User: The target is acetyltransferase YpeA.

Target sequence: MKIRPFETRDTDEVIMLWEACALTRPWNNPALDIQRKSALDDDLFLVGEKDGMIAGTVMAGYEGHRGWINYLAVAPSARHCGLGKQLMINVEARLLELGCPKINLQIRHGNDAVIAFYEAIGFSTDACVSMGKRLIPDA

Starting nanobody, numbered sequentially along its chain: DVQLQESGGGLVQAGGSLRLSCAASGSISDLDYMGWWRQAPGKEREFVARISSDGRAKLADSVKGRFTISIDSAENTLALQMNRLKPEDTAVYYCFAVLNTLYWGQGTQVTVSS

Co-folded model of the target and the binder:
Amino acid sequence: MKIRPFETRDTDEVIMLWEACALTRPWNNPALDIQRKSALDDDLFLVGEKDGMIAGTVMAGYEGHRGWINYLAVAPSARHCGLGKQLMINVEARLLELGCPKINLQIRHGNDAVIAFYEAIGFSTDACVSMGKRLIPDA
Amino acid sequence: DVQLQESGGGLVQAGGSLRLSCAASGSISDLDYMGWWRQAPGKEREFVARISSDGRAKLADSVKGRFTISIDSAENTLALQMNRLKPEDTAVYYCFAVLNTLYWGQGTQVTVSS
């Protein structure tokens, strides 16, 4: 299993993986998300490759105070092989290079399996409320 | 587990060169990447350079043009060639590797005298 930066040729496989992992929404355009992230050119969008096929992704960001994780995906056939942890360690190392002191993320309410995954790799719940504001309406 | 052992540190005059090496207990082609960090007295540990098993490299801005990172797959070693050394490069240099967790070497002292 090799971890590397996302490349444009990966787009269709990555979108298929995100759909299989139920990470897409009817109002989101995942191709636009990829385009916007690629334009940052920040080396924080990684894929996990096995036998030339995309088996996982992670999309990270660093805004100068906190690192952020989105789109952590592992193909169902590659789950329980440690790929999720491997993706996370790789992006953590890259965030450390930037001087990032702490990583935040959001988990949908009731997703106990995802909470347990992150707890097993050292995350804990923050005592805070998550808030969002839409700036551009979904199409 | 991956065990990392640094060598090649020492004392050198400003403007001089040193070559650090890091031996890994497992095949370095199985790692996601390796690299070097350094820690000067009284300062936080800072990133110096990384290289993935396919040869893609990144160097910190403070060392670009002076340092080169490389992998010797036949010798199973990581190297850091340090040229035009400055007193500011004085630090303990740590070998670093990434796979299923973060692995650190014990460190090797580099001292650059003016």
């Amino acid at each position: 299993m090799k971890i590397r930066p996302f490349e444009t040729r990966d787009t269709d496989e990555v979108i298929m993986l995100w759909e299989a992992c139920a990470l897409t929404r009817p109002w989101n355009n995942p191709a636009l998300d990829i385009q916007r992230k690629s334009a940052l050119d920040d080396d924080l969008f990684l894929v996990g490759e096995k036998d030339g096929m995309i088996a996982g992704t992670v999309m990270a960001g660093y805004e100068g105070h906190r690192g952020w994780i989105n789109y952590l995906a592992v193909a169902p056939s590659a789950r329980h092989c440690g790929l999720g942890k491997q993706l996370m360690i790789n992006v953590e190392a890259r965030l450390l290079e930037l001087g990032c002191p702490k990583i935040n993320l959001q988990i949908r309410h009731g997703n106990d399996a995802v909470i347990a995954f992150y707890e097993a790799i050292g995350f804990s719940t923050d005592a805070c409320v998550s808030m969002g504001k839409r700036l551009i309406p979904d199409a | 587990d991956v065990q990392l052992q640094e060598s090649g540190g020492g004392l050198v005059q400003a403007g001089g060169s040193l070559r650090l090496s890091c031996a890994a207990s497992g095949s370095i082609s199985d790692l996601d990447y390796m690299g070097w960090w350094r820690q000067a007295p009284g300062k936080e540990r800072e990133f110096v350079a990384r290289i993935s098993s396919d040869g893609r490299a990144k160097l910190a801005d403070s060392v670009k043009g002076r340092f080169t990172i490389s992998i010797d797959s036949a010798e199973n070693t990581l190297a850091l060639q340090m040229n035009r050394l400055k007193p500011e490069d004085t630090a303990v240099y740590y070998c670093f590797a990434v796979l299923n967790t973060l692995y650190w070497g014990q460190g090797t002292q580099v001292t650059v005298s003016s």

Expert: Every structure and effect described here comes from computational prediction, not measurement.

User: What happens with Asp32 to Tyr in the binder's CDR1 and Lys58 to Glu in CDR2?

Expert: This variant greatly underperforms in silico, so the start remains the parent. Asp32 hydrogen-bonds to target Gln86 and Asn90, and Lys58 lies near target Glu97. The variant has no reliable placement, so lost bonds and charge repulsion are only possible causes.

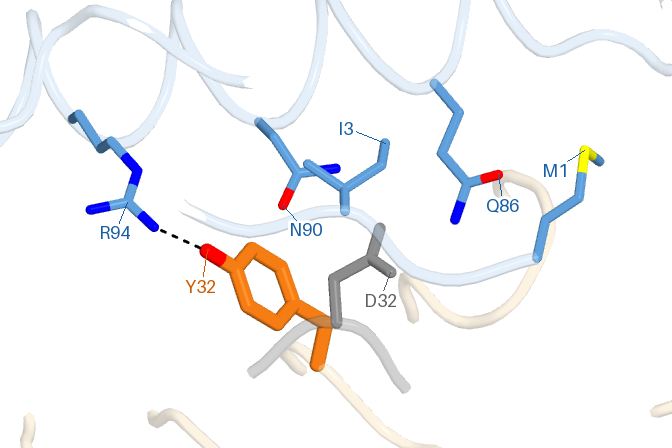
Asp32 to Tyr, old side chain gray and new orange, with target Ile3, Gln86 and Asn90 in blue. Each close-up shows one of several predicted models, with close polar atoms joined by dashes; the text goes by what most predictions agree on, which may be fewer bonds.

User: What about Ser29 to Pro and Leu31 to Val in CDR1, with Phe96 to Val and Leu102 to Met in CDR3?

Expert: The set is computed to be favorable and becomes the parent. Positions 29 and 31 leave target Lys2, and position 96 leaves target Ala93. Met102 rests against that alanine, whereas leucine met target Ile89. Binder Asp32 and Ser53 gain hydrogen bonds to the target's Ile3 backbone, which may help, though no replacement is isolated.

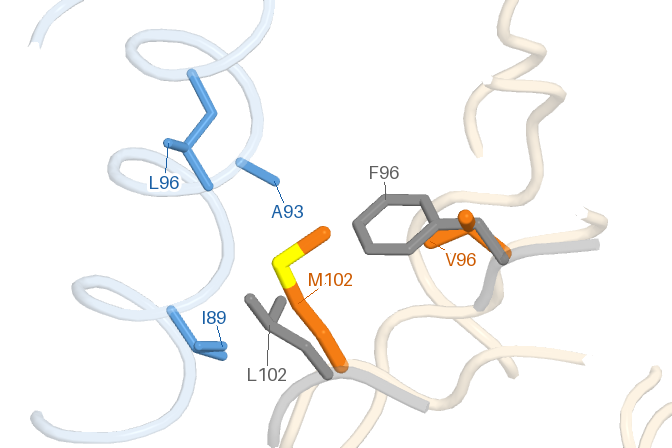
Leu102 to Met and Phe96 to Val, with target Ile89, Ala93 and Leu96.

User: And reverting Pro29 to Ser and Val96 to Phe?

Expert: Predicted affinity is about the same, and the parent stays. Phe96 regains target Ala93, but both new bonds to the target backbone disappear, possibly an even trade.

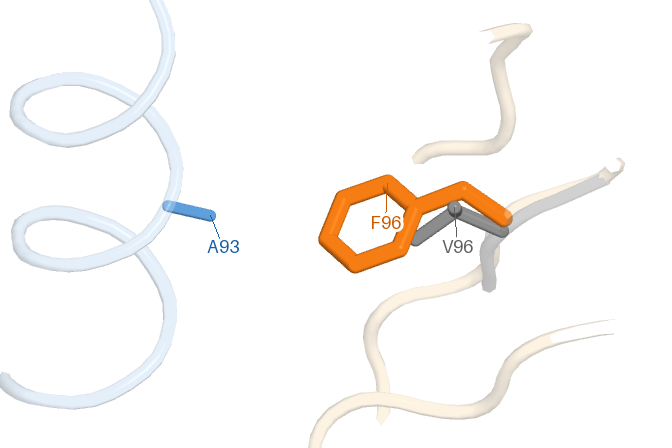
Val96 to Phe, beside target Ala93.

User: How do Asp30 to Ser, Ser52 to Tyr, Thr101 to Ser and Met102 to Leu fare?

Expert: They are expected to reduce affinity sharply. Tyr52 in CDR2 adds contacts with target Pro5 and Arg94, but position 102 loses target Ala93, and binder Lys58 loses its salt bridge to target Glu97. The bulky ring may shift the binder away from more useful contacts.

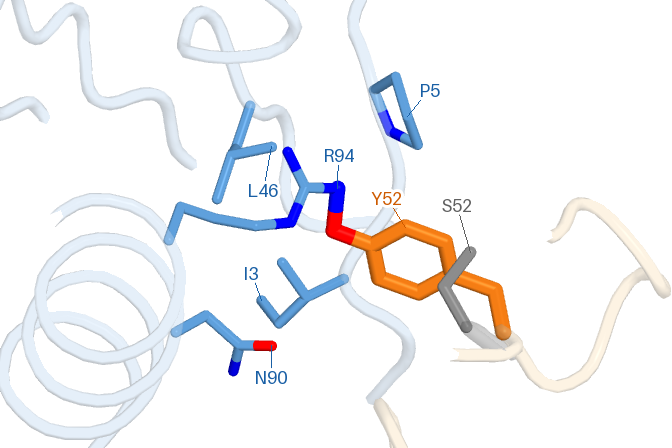
Ser52 to Tyr, with target Pro5 and Arg94.

User: What about Asp32 to Gly, Arg56 to Lys, Lys58 to Arg and Val98 to Pro?

Expert: The combination is computed to be highly unfavorable. Arg58 keeps the bridge to target Glu97, position 56 switches from target Glu7 to Asp43, and Pro98 adds target Ala93. Glycine cannot make Asp32's side-chain hydrogen bonds, a likely part of the cost.

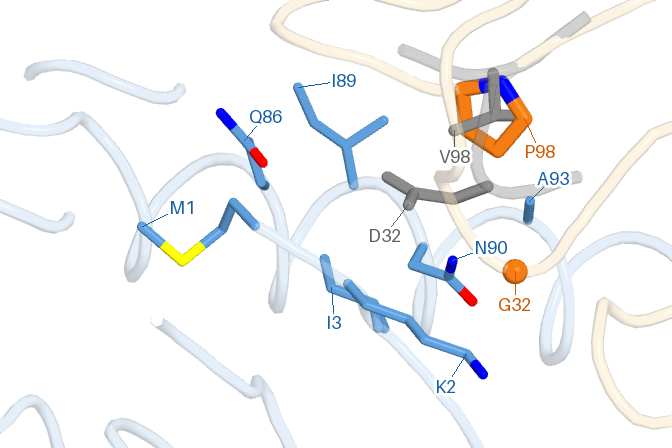
Asp32 to Gly and Val98 to Pro, with target Gln86, Ile89 and Asn90.

User: And Ser53 to Tyr with Asp54 to His, in CDR2?

Expert: The pair underperforms in silico. His54 removes a negative charge near target Glu7, but Tyr53 gives up serine's bond to the target's Ile3 backbone and only grazes Lys2. That loss may outweigh the relief from repulsion.

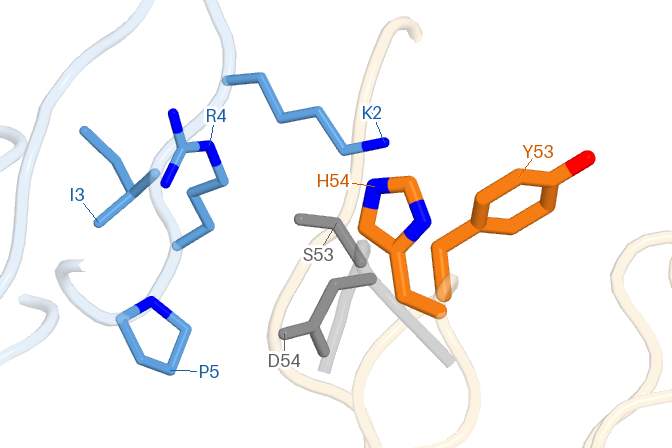
Ser53 to Tyr and Asp54 to His, with target Lys2 and Ile3.

User: What do Asp32 to Glu and Asp54 to Asn do?

Expert: They are computed to be neutral and are not kept. The longer Glu32 trades aspartate's hydrogen bonds for a salt bridge to target Arg94, while uncharged Asn54 settles against target Pro5. These new contacts may compensate.

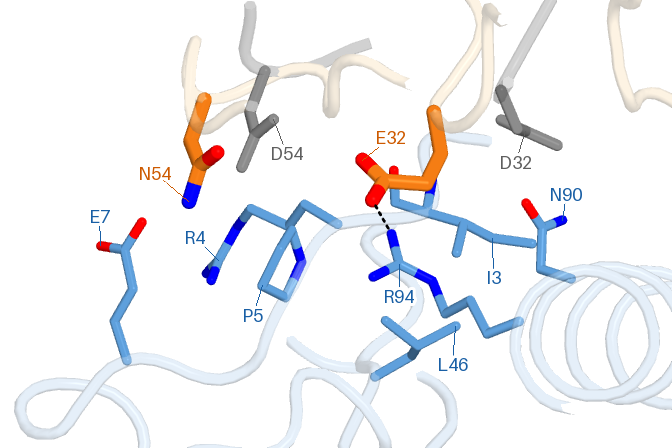
Asp32 to Glu and Asp54 to Asn, with target Pro5, Glu7 and Arg94.

User: And Asn100 to Asp with Thr101 to Ser, in CDR3?

Expert: The variant roughly matches the parent in silico and does not displace it. Before and after, these positions only brush target Lys85 and Ile89, which may explain their tolerance.

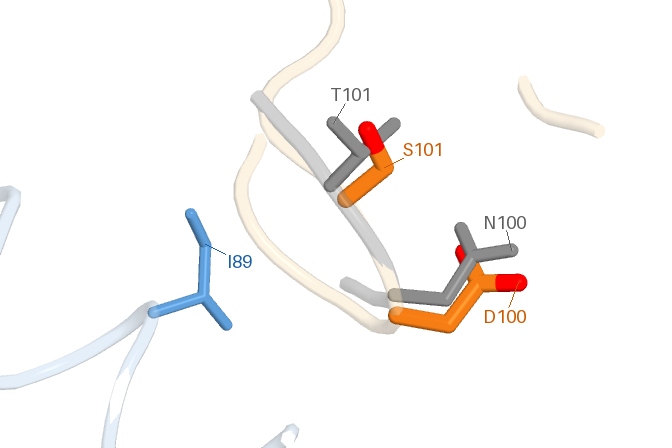
Asn100 to Asp and Thr101 to Ser, near target Ile89.

User: What about Asp54 to Gln and Leu99 to Ile?

Expert: They are expected to reduce affinity greatly. Both new residues make only marginal contact, but binder Asp32 loses target Asn90, and binder Ser53 loses its backbone partner. Isoleucine branches close to the main chain and might disturb the neighboring loops.

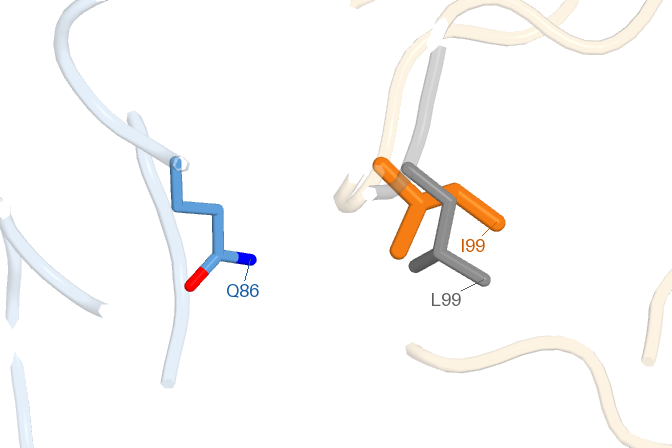
Leu99 to Ile, near target Gln86.

User: How about Asp32 to Thr with Arg50 to Lys?

Expert: This pair underperforms badly in silico. In the parent, Arg50 in CDR2 bridges target Asp43 and Glu97. Lysine may not span both, and threonine lacks Asp32's carboxylate, but the variant's position is too uncertain to check either idea.

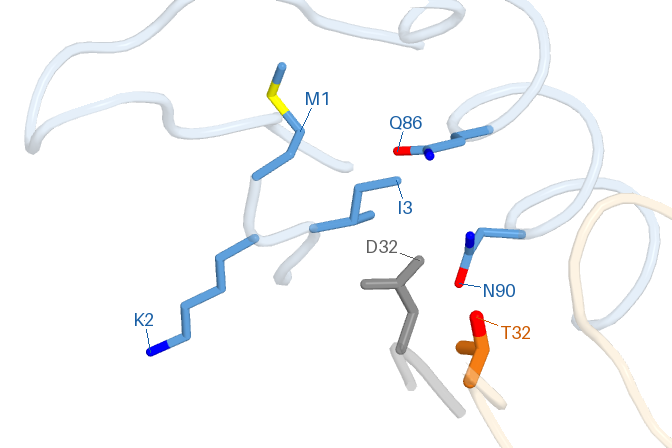
Asp32 to Thr, with target Ile3, Gln86 and Asn90.

User: And Tyr33 to Ser in CDR1, with Thr101 to Ser?

Expert: This variant outperforms the parent in silico and takes its place. Ser33 gives up tyrosine's contacts with target Ala93 and Glu97, while binder Val98 gains target Ala93 and binder Arg50 leans on target Arg94. Ser101 still only skims target Ile89 and was in a neutral pair earlier, so removing the ring plausibly helps its neighbors settle closer.

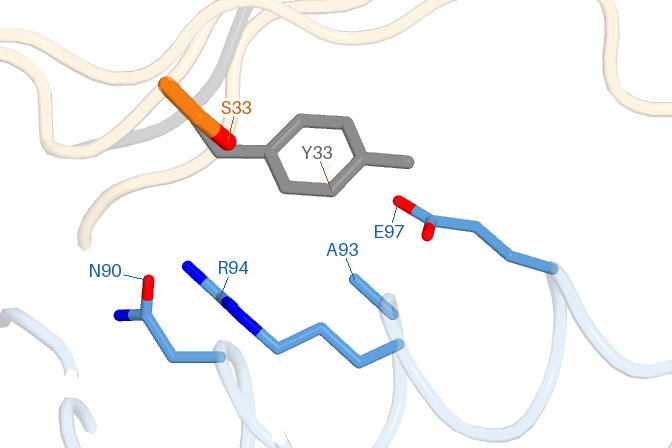
Tyr33 to Ser, with target Ala93, Arg94 and Glu97.

User: What about Pro29 to Ser, Asp32 to Gly, Arg50 to Tyr and Ser53 to Asp?

Expert: Together they are computed to be very unfavorable. No dependable complex emerges, perhaps because Asp32's hydrogen bonds and Arg50's salt bridges are removed at once.

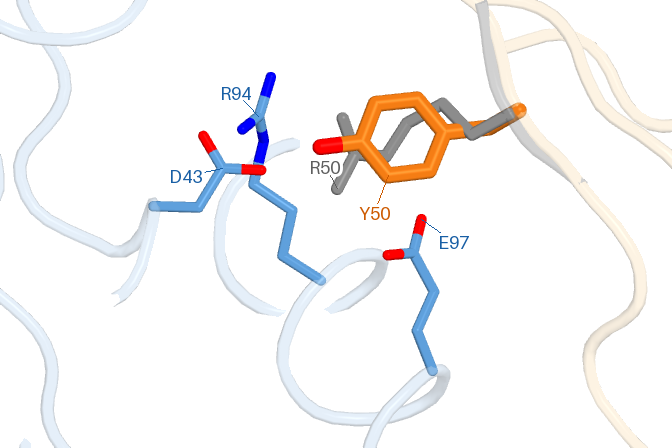
Arg50 to Tyr, overlaid on the parent's pose, with target Asp43, Arg94 and Glu97.

User: And reverting Pro29 to Ser and Val31 to Leu?

Expert: This is expected to enhance affinity, and the variant becomes the parent. Neither position holds a steady target contact before or after, so the contacts do not explain the gain.

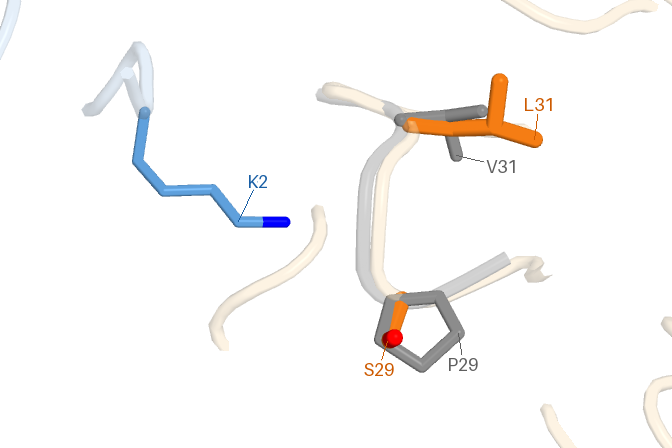
Pro29 to Ser and Val31 to Leu, near target Lys2.

User: What do Ser29 to Ala and Asp32 to Ala do?

Expert: In silico, the variant underperforms by a wide margin. Position 29 stays out of contact, while Ala32 loses the hydrogen bonds to target Ile3, Gln86 and Asn90. The missing carboxylate is therefore the likelier cause.

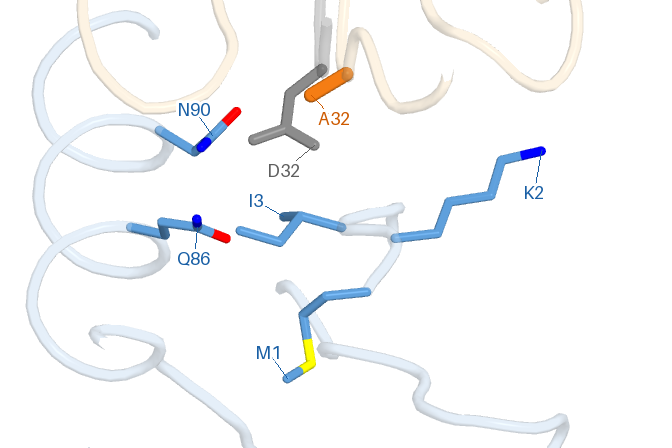
Asp32 to Ala, with target Ile3, Gln86 and Asn90.

User: How about Asp30 to Thr, Arg56 to Tyr, Lys58 to Pro and Leu99 to Gln?

Expert: These replacements are expected to reduce affinity substantially. Positions 30 and 99 remain peripheral, but the salt bridges from Arg56 to target Glu7 and Lys58 to target Glu97 vanish. Tyr56 lies against target Asp43, apparently a poor substitute for charge pairing.

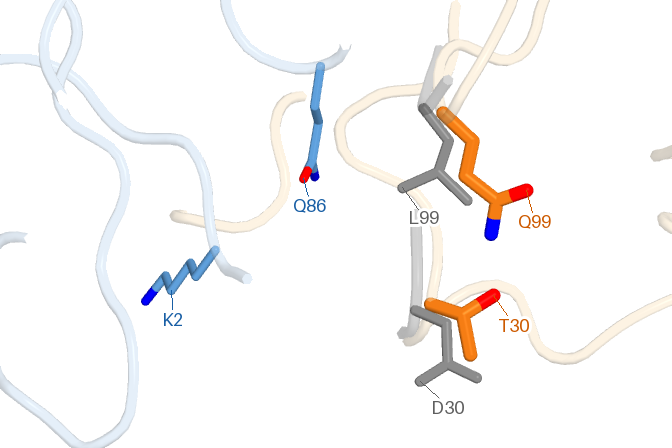
Leu99 to Gln and Asp30 to Thr, with target Lys2 and Gln86.

User: And Ser29 to Gln, Asp32 to Arg, Arg50 to Asp and Val98 to Thr?

Expert: The set is computed to be strongly unfavorable, and the binder cannot be placed with confidence. In the parent's arrangement, Asp50 would face two target acids, Arg32 could crowd aspartate's site, and Thr98 would bring a hydroxyl to target Ala93. Any of these could contribute.

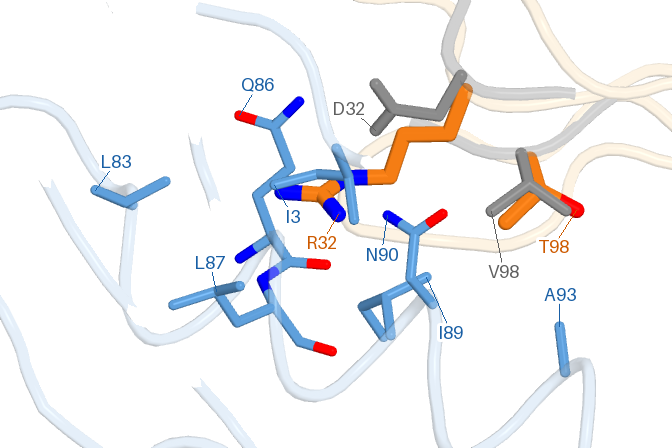
Asp32 to Arg and Val98 to Thr, overlaid on the parent's pose, with target Gln86, Asn90 and Ala93.

User: Which design is best overall?

Expert: The current parent, which far outperforms the start in silico. It carries Tyr33 to Ser, Phe96 to Val, Thr101 to Ser and Leu102 to Met.

Final sequence: DVQLQESGGGLVQAGGSLRLSCAASGSISDLDSMGWWRQAPGKEREFVARISSDGRAKLADSVKGRFTISIDSAENTLALQMNRLKPEDTAVYYCVAVLNSMYWGQGTQVTVSS

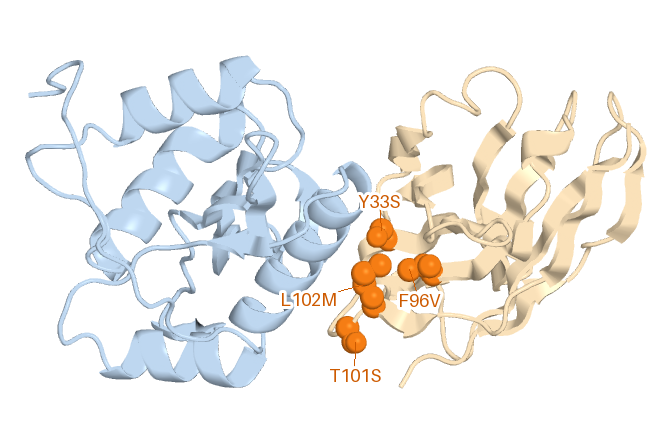
The final complex, target pale blue and binder pale orange, with side chains that differ from the start as orange spheres.

User: What does this target want from a binder?

Expert: The predictions favor an acid at binder position 32, where aspartate bonds to target Gln86, Asn90 and the Ile3 backbone; glutamate is tolerated alongside binder Asn54. They favor positive CDR2 side chains: Arg50 for target Asp43 and Glu97, Arg56 for target Glu7, and Lys58 for target Glu97.

Nonpolar residues cover the target helix, with framework Trp37 and Phe47 around target Glu97, and CDR3 Val98 and Met102 on target Ala93. A small residue appears preferable at binder position 33.

The predictions argue against losing the acid at 32, stripping CDR2 of positive charge, or placing tyrosine at 52 or 53, though each lesson is inferred from variants with several replacements.